# A nanobody against a bacterial CsbD-like protein

A binding site that mixes greasy and charged side chains poses a chemical dilemma. Covering the nonpolar surface is favorable, but each charged or polar group covered along with it loses water and needs a new partner. The target here, a bacterial CsbD-like domain-containing protein, presents such a site: a largely helical surface where aromatic and aliphatic residues lie among lysines and acids.

Target sequence: MNQSQIAGKWKEIKGEIRKAWGDLTDDQLEQTKGNMESISGLIQQKFGLTKEQASAKLNSVYSKFDSAAESAKDSLRKSNERDRDNLN

Starting nanobody (VHH): QVQLQESGGGLVQAGGSLRLSCAASGSISKILSTDWDRQAPGKQRELVATILSSGSTGYADSVKGRFTISRDNAKNTVYLQMNSLKPEDTAVYYCNALIKDSDGTYKVYWGQGTQVTVSS

Predicted complex (target, then binder):
């Protein structure tokens, strides 16, 4: 997922982060504004992780939403943009 | 305090199947997420599959439809069912998990790795 896709799904991603990683507050997550670096920094500080560890664990969360994006694509699909998004 | 132990690797012919296991033991309060990564010789380690404490799963595009991650909470064990194996899946497979210890400390733990070799 890219930054734009994360921003577009921020409420869902935030909910999953809270379920996966305990006691992060809504205020802490909202202050990130869905920004990938800010989310990573929050995870590093909260859980004592390195940048690499935090990135890896966030990529695990984002991978769920690639599957959810496929389902949402089916319900929102009205265009013929099949292959253009796969090249980004 | 906490240990992850992989098992189930081996040599298999292309098109075959293997099931890897990642058993967690020690002073565990909660397993927040478990990932399977793999690393082939001369390549960077890459995420293969993940399962979150919620039960939600995710996969790398290269393994979607062929691999399935699952969990047995009673045994603190995560499985990776690998079907339709290809020579390109040859790698050392590692599990890693973000775990809350019984002391309340969060930490990422790694297993030792298990070799998967897929012959053509």
């Amino acid at each position: 997922m890219n930054q734009s896709q994360i921003a577009g799904k921020w409420k869902e991603i935030k909910g999953e982060i809270r379920k996966a990683w305990g006691d992060l507050t809504d205020d802490q997550l909202e202050q990130t504004k869905g920004n990938m670096e800010s989310i990573s920094g929050l995870i590093q500080q909260k859980f004592g992780l390195t940048k690499e560890q935090a990135s890896a664990k966030l990529n695990s969360v984002y991978s769920k939403f690639d599957s959810a994006a496929e389902s949402a694509k089916d319900s929102l699909r009205k265009s013929n943009e099949r292959d253009r998004d796969n090249l980004n | 305090q906490v240990q992850l132990q992989e098992s189930g690797g081996g040599l298999v012919q292309a098109g075959g199947s293997l099931r890897l296991s990642c058993a967690a033991s020690g002073s565990i309060s909660k397993i927040l997420s478990t990932d399977w990564d793999r690393q082939a010789p001369g390549k960077q380690r890459e995420l293969v599959a993940t399962i979150l404490s919620s039960g939600s799963t995710g996969y790398a595009d290269s393994v979607k439809g062929r691999f399935t991650i699952s969990r047995d909470n009673a045994k603190n064990t995560v499985y990776l069912q690998m079907n339709s194996l290809k020579p390109e899946d040859t790698a050392v497979y590692y599990c890693n998990a973000l775990i809350k210890d019984s002391d309340g400390t969060y930490k990422v733990y790694w297993g030792q790795g298990t070799q998967v070799t897929v012959s053509s």

Residues are numbered sequentially along each chain, not by an antibody scheme. All structures and binding effects described here are computed, and only experiments could confirm them.

In the starting model, the binder's CDR1 loop places L32 against target A20 and W21, while its S33 and D35 meet target K57 through a hydrogen bond and a salt bridge, respectively. In CDR2, T50 rests on target S60, S54 hydrogen-bonds to target E16, and S56 to target K64. In CDR3, L98 lies against target W21 and K57, Y106 against target F47, and V108 against target L49 and Q53.

Every change is made in the binder. Each mutant is compared with the parent, meaning the best design up to that point.

## CDR3 and CDR2 around target W21

The first mutant combines A97→W and L98→E in CDR3, and predicted affinity decreases. In the parent, A97 has no steady contact with the target, whereas L98 touches target W21 and K57. The mutant cannot be placed reliably, so its contacts are unknown. Glutamate might seem a good partner for the lysine, but burying a carboxylate beside tryptophan is probably costly. The added bulk at 97 could also disturb the loop.

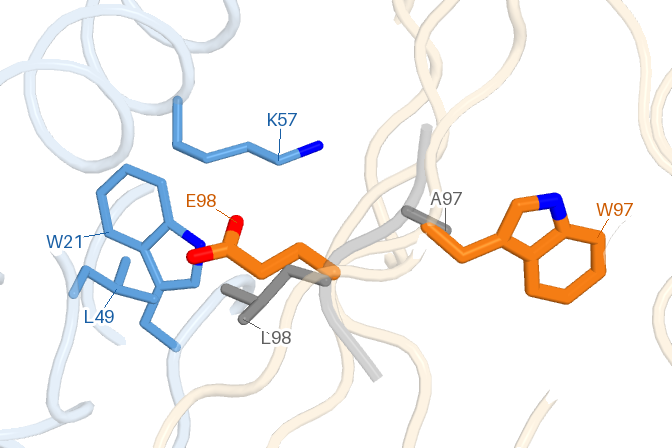
L98→E and A97→W, laid onto the parent's pose, with old side chains in gray, new ones in orange, and target W21, L49 and K57 in blue. In every panel, a dashed line is a polar contact in that particular model; a bond that most other predictions lack is treated as absent in the text.

Pairing S53→F in CDR2 with L98→W is expected to hurt. S53 only grazes target K19 and A20, while L98 is already lodged against target W21 and K57. No dependable binding geometry emerges with the two rings. Both add nonpolar surface, so size or shape may be the trouble, at either position.

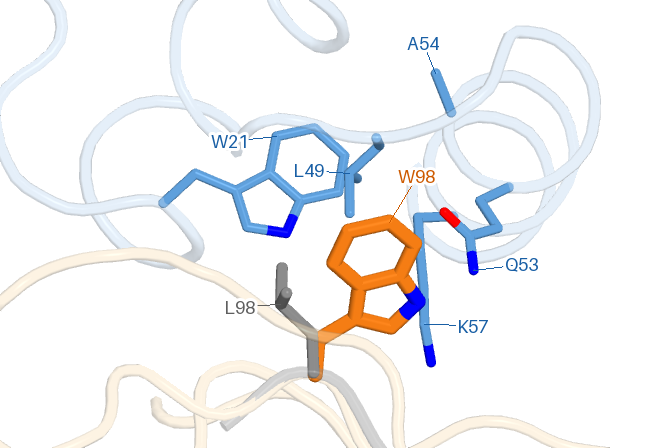
L98→W, overlaid on the parent's pose near target W21, L49, Q53 and K57.

With L52→F and S54→R, both in CDR2, predicted affinity falls. The parent's L52 makes marginal contact with target V61, and its S54 hydrogen-bonds to target E16. Arginine could in principle form a salt bridge there, but the modelled complex is too uncertain to show one. A long side chain may overshoot a partner that serine already reaches, or the phenylalanine may crowd the loop.

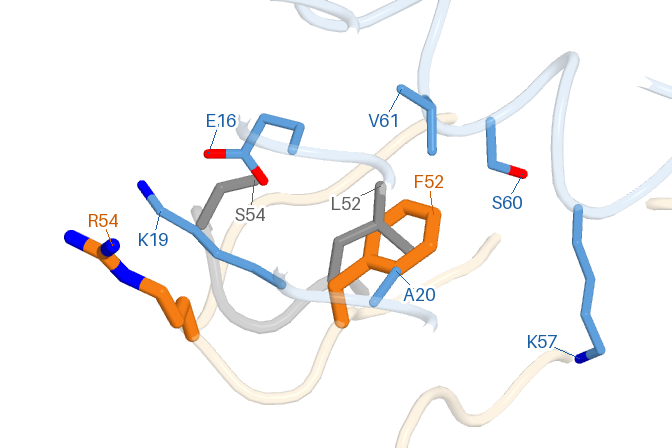
L52→F and S54→R, with target E16, K19, K57 and V61 among the surrounding residues.

Y106→F, a lone change in CDR3, lowers predicted affinity. The tyrosine lies against target F47, and phenylalanine keeps the ring needed for that contact, yet the mutant finds no well-defined position on the target. The hydroxyl therefore seems to matter, although this parent's contacts do not explain why.

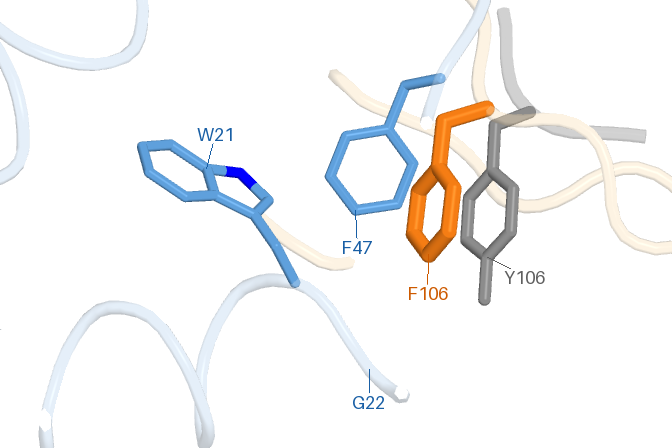
Y106→F, superimposed on the parent's pose beside target W21, G22 and F47.

## CDR1 beside target A20

L32→E in CDR1 comes with N96→R in CDR3, and the combination is expected to hurt. L32 covers target A20 and W21, a nonpolar patch with little to offer a carboxylate. N96 sits at the edge of contact with target K57, where arginine would bring like charges together. Either mismatch is plausible, but the mutant's placement is too doubtful to tell.

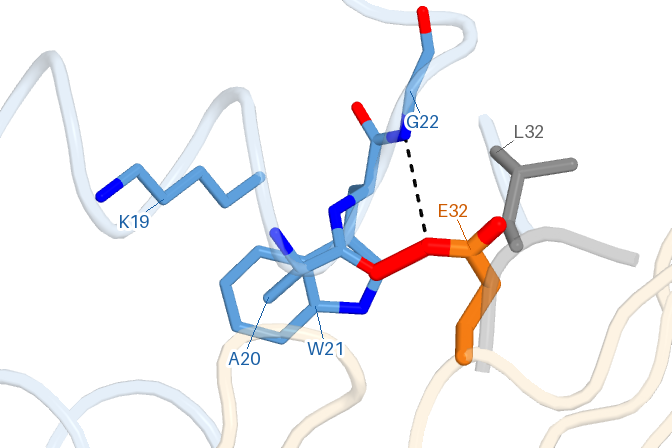
L32→E beside target K19, A20, W21 and G22.

When L32→E is instead paired with G58→I in CDR2, predicted affinity again decreases. G58 only brushes target S63 in the parent, and no trustworthy contacts can be assigned to the mutant. The shared glutamate suggests that charge is unwelcome over target A20 and W21, though it is never tested alone.

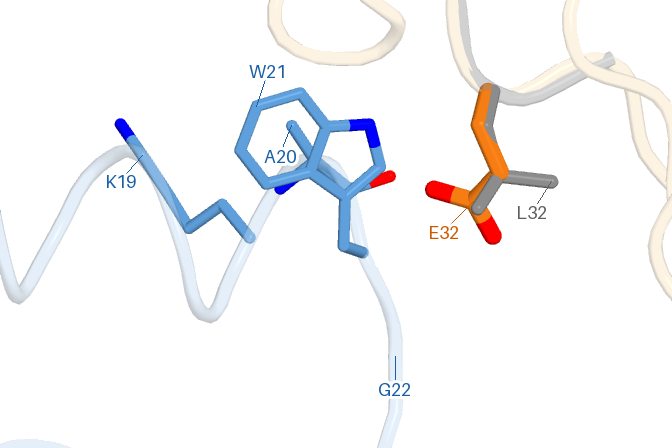
L32→E, laid onto the parent's pose along the target stretch from K19 to G22.

## CDR2 along the helix bearing target S60

The single change S56→L increases predicted affinity. Serine's hydrogen bond to target K64 gives way to leucine packing against target S60, V61 and K64. An exposed hydrogen bond is often worth little because water competes for it, whereas leucine can cover a valine and the hydrocarbon stem of a lysine. That trade probably explains the gain.

The interface also shifts: binder L52 now leans on target K57, while binder L32 leaves target W21 and binder S33 loses its hydrogen bond to target K57. This mutant becomes the parent.

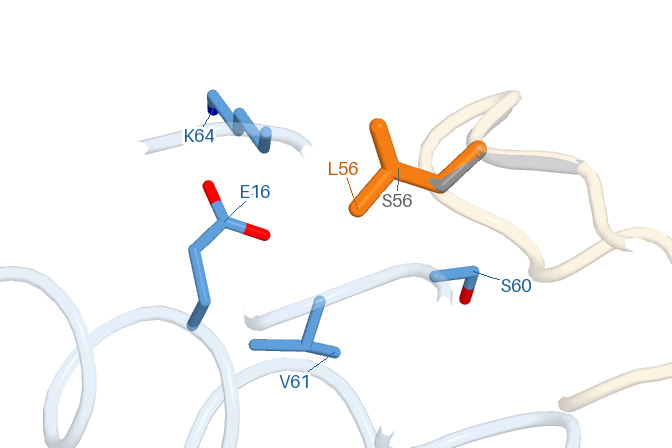
S56→L near target E16, S60, V61 and K64, with the earlier binder laid onto the mutant's pose.

L56→F together with N96→T brings a large decrease in predicted affinity. L56 fits against target S60, V61 and K64, while N96 now just skims target Q53. The mutant has no reliable docking arrangement. A flat, rigid ring may not follow the helix surface as leucine does, but the threonine could contribute too.

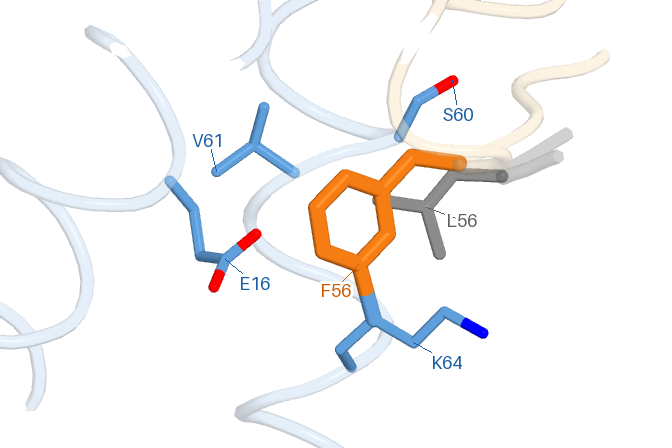
L56→F among target E16, S60, V61 and K64.

The next mutant carries T50→F in CDR2 and D101→L in CDR3, and predicted affinity increases greatly. In this parent T50 rests only on target A56, whereas phenylalanine spans target A56, K57 and S60. Binder S54 recovers a hydrogen bond to target E16, and binder framework residue L47 loses contact with target A56.

Neither aspartate nor leucine at 101 touches the target steadily. Broader coverage by the ring is thus the likelier cause, although removing a charge from CDR3 could act indirectly. Both changes are carried forward.

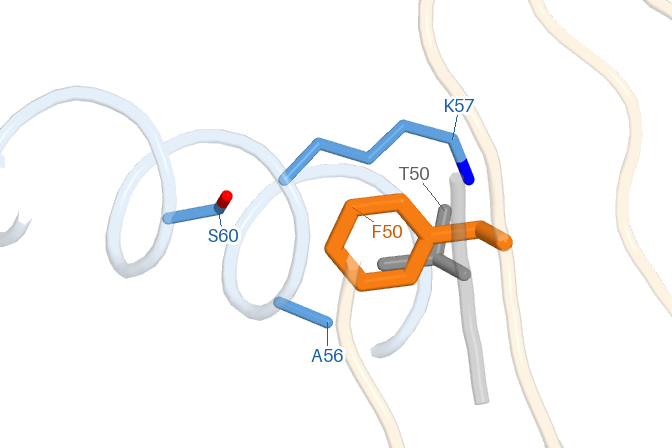
T50→F beside target A56, K57 and S60.

## The target F47 patch and the CDR2 contacts

Combining L32→M with L56→Y is expected to hurt badly. In the new parent, L32 sits against target F47, and L56 against target S60 and V61. The replacements' contacts cannot be read from the uncertain model. Methionine stays nonpolar but is more flexible, and tyrosine again puts a ring at 56, so either may spoil a fit suited to leucine.

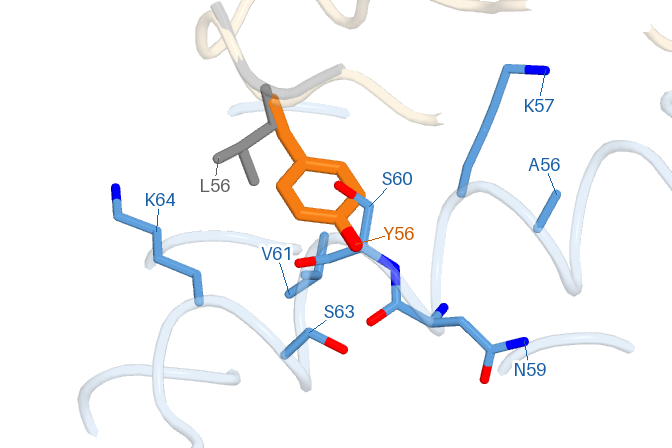
L56→Y, overlaid on the parent's pose along the target helix carrying S60, V61 and K64.

Predicted affinity drops steeply with L32→V and F50→T. Valine gives up leucine's contact with target F47 and scarcely reaches target A20 and W21. Threonine only skims target A56 and K57, where the ring covered both along with S60. Binder L47 returns to target A56, but the hydrogen bond from binder S54 to target E16 disappears. Both shorter side chains appear to leave the interface underfilled.

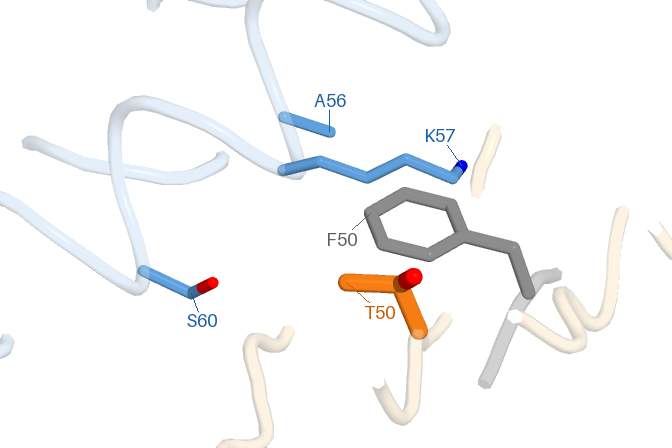
F50→T next to target A56, K57 and S60.

For S53→Y with L98→R, the result is a large decrease in predicted affinity. The mutant nonetheless gains contacts. Where S53 hardly meets the target, Y53 lies against target W21 and G22 and makes a backbone-to-backbone hydrogen bond with target A20. Binder K30 gains a hydrogen bond to the target G22 backbone and a salt bridge with target D23, and binder L52 reaches target W21.

At 98, leucine covers target F47 and L49. Arginine keeps the L49 contact and hydrogen-bonds to target Q53 and the F47 backbone, but brings its positive charge close to target K57. The hydrogen bonds from binder S54 to target E16 and from binder N96 to target Q53 are lost. Repulsion and these losses plausibly outweigh the additions, so a busier interface need not be a better one.

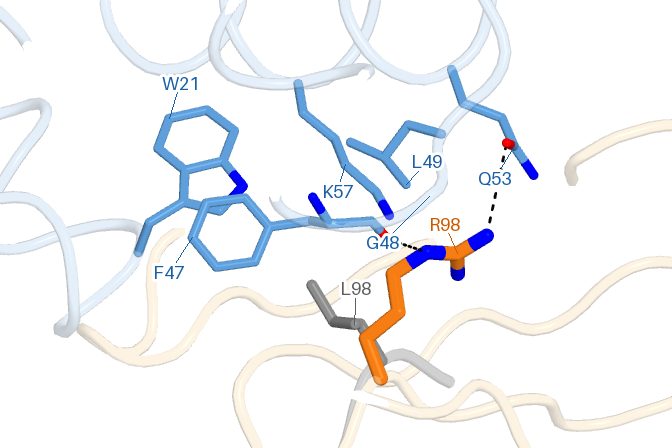
L98→R amid target W21, F47, L49, Q53 and K57.

Making both L32→F and L56→F sharply reduces predicted affinity. The parent's leucines meet target F47 and target S60 and V61, respectively, and the mutant settles into no convincing complex. This adds to the suspicion that rings fit poorly at 56, without clearing the ring at 32.

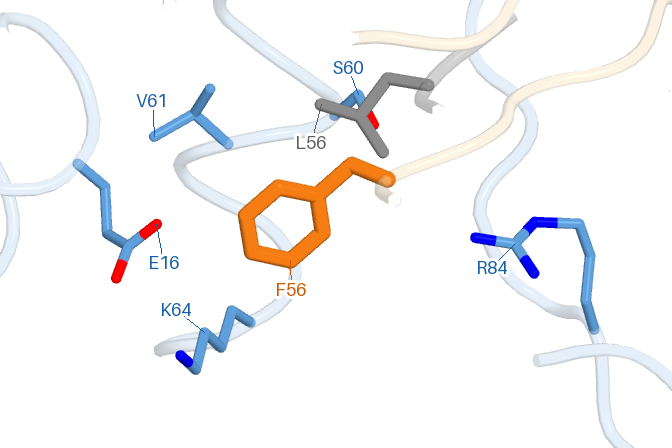
L56→F with target E16, S60, V61, K64 and R84.

## Binder position 50 over target A56 and K57

F50→H, accompanied by S102→R in CDR3, is expected to help. Histidine keeps the ring's contact with target A56 and K57 and hydrogen-bonds to target S60, which phenylalanine's side chain cannot do. A polar ring seems well matched to this partly polar spot. Binder L47 also gains contact with target Q53. Position 102 has no lasting target contact before or after, though its share of the gain cannot be separated. Both changes enter the parent.

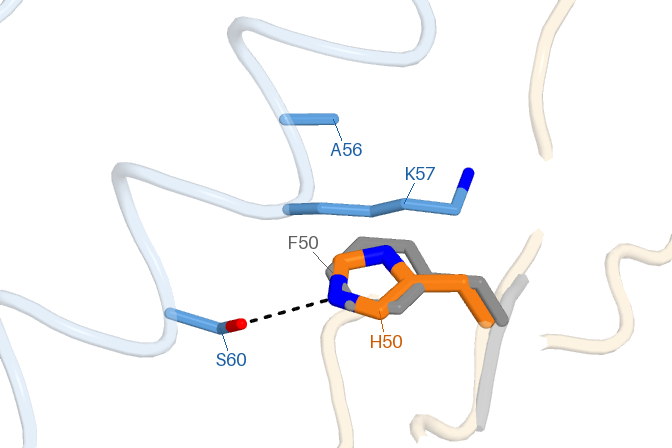
F50→H alongside target A56, K57 and S60.

H50→T and R102→S restore the starting residues at both positions, and predicted affinity decreases substantially. Threonine makes only glancing contact with target A56 and K57 and lacks the hydrogen bond to target S60. Binder S54 also loses its bond to target E16, as in the earlier return to threonine. Since 102 still makes no steady contact, the missing ring is the likelier cause.

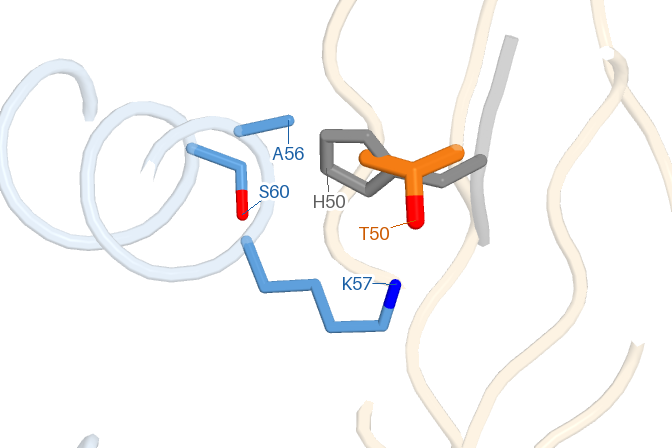
H50→T facing target A56, K57 and S60.

## The leucines of CDR3 and CDR2

On its own, L98→I is expected to hurt severely. The parent's leucine nestles against target F47 and L49, while the isoleucine mutant cannot be positioned with any certainty. These side chains are isomers of similar hydrophobicity, which points to shape. Branching next to the backbone may alter the loop or misdirect the side chain's tip.

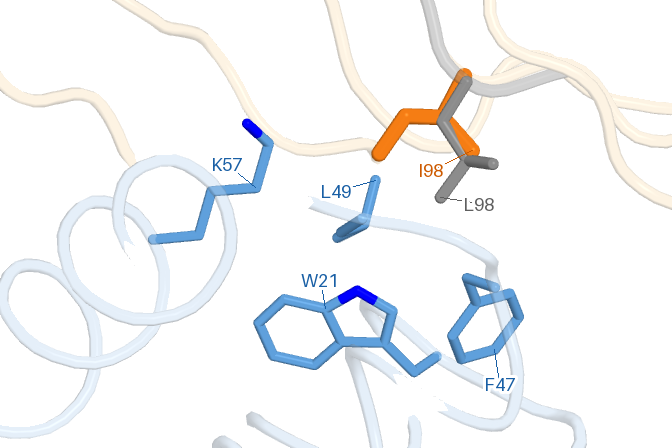
L98→I near target W21, F47, L49 and K57.

With L52→R and L56→F in CDR2, predicted affinity falls far below the parent's. L52 lies along target K57, and L56 now touches target E16, V61 and K64. The mutant's binding mode is unresolved. Arginine could be repelled by target K57, and phenylalanine raises the same concern about shape at 56 as before.

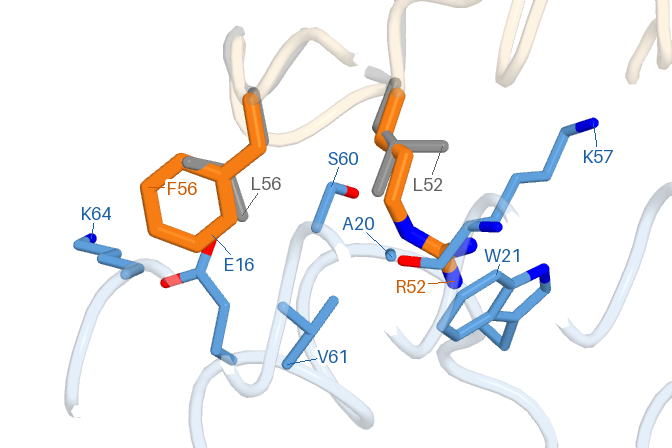
L52→R and L56→F, superimposed on the parent's pose near target E16, K57, V61 and K64.

The CDR3 pair L98→K and Y106→G greatly decreases predicted affinity. In the parent, L98 covers target F47 and L49, while Y106 lies against target F47 and D23 and hydrogen-bonds to the latter. No credible arrangement is found for the mutant. Lysine puts charge on a nonpolar patch and glycine removes both ring and hydroxyl, so together they probably undo much of the loop's hold around target F47.

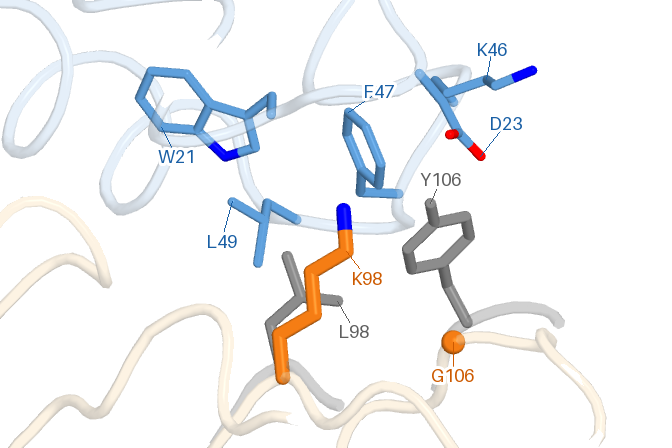
L98→K and Y106→G, laid onto the parent's pose near target W21, D23, F47 and L49.

## The interface as a whole

The best design carries T50→H, S56→L, D101→L and S102→R. Its predicted affinity is far higher than that of the starting nanobody, and its interface is modelled with confidence.

Final sequence: QVQLQESGGGLVQAGGSLRLSCAASGSISKILSTDWDRQAPGKQRELVAHILSSGLTGYADSVKGRFTISRDNAKNTVYLQMNSLKPEDTAVYYCNALIKLRDGTYKVYWGQGTQVTVSS

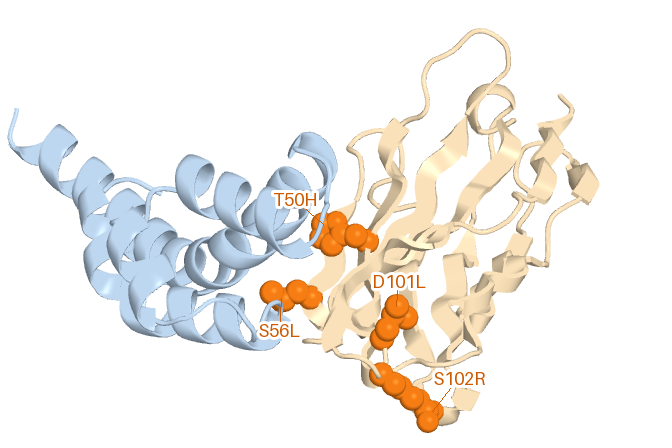
The whole final complex, with the target in pale blue, the binder in pale orange, and side chains that differ from the start as orange spheres.

Along the target helix from A56 to K64, the predictions favor a ring at binder position 50, preferably a histidine that can hydrogen-bond to target S60, and leucine at 56. Only the leucine's benefit is isolated by a single change. Positions 101 and 102 make no steady contact, and their value is unknown.

Around target F47 and L49, the favored binder residues are leucines at 32 and 98 and tyrosine at 106. Even the conservative L98→I and Y106→F are expected to hurt. Polar partners complete the modelled interface: binder D35 with target K57, binder S54 with target E16, binder N96 with target Q53, and binder Y106 with target D23.

On the less direct evidence of paired changes, the predictions disfavor charges at binder positions 32 and 98, positive side chains near target K57, aromatic rings in place of the interface leucines, and short side chains at 32, 50 or 106. They favor closely fitted nonpolar contacts, with polar groups placed where the target offers a partner.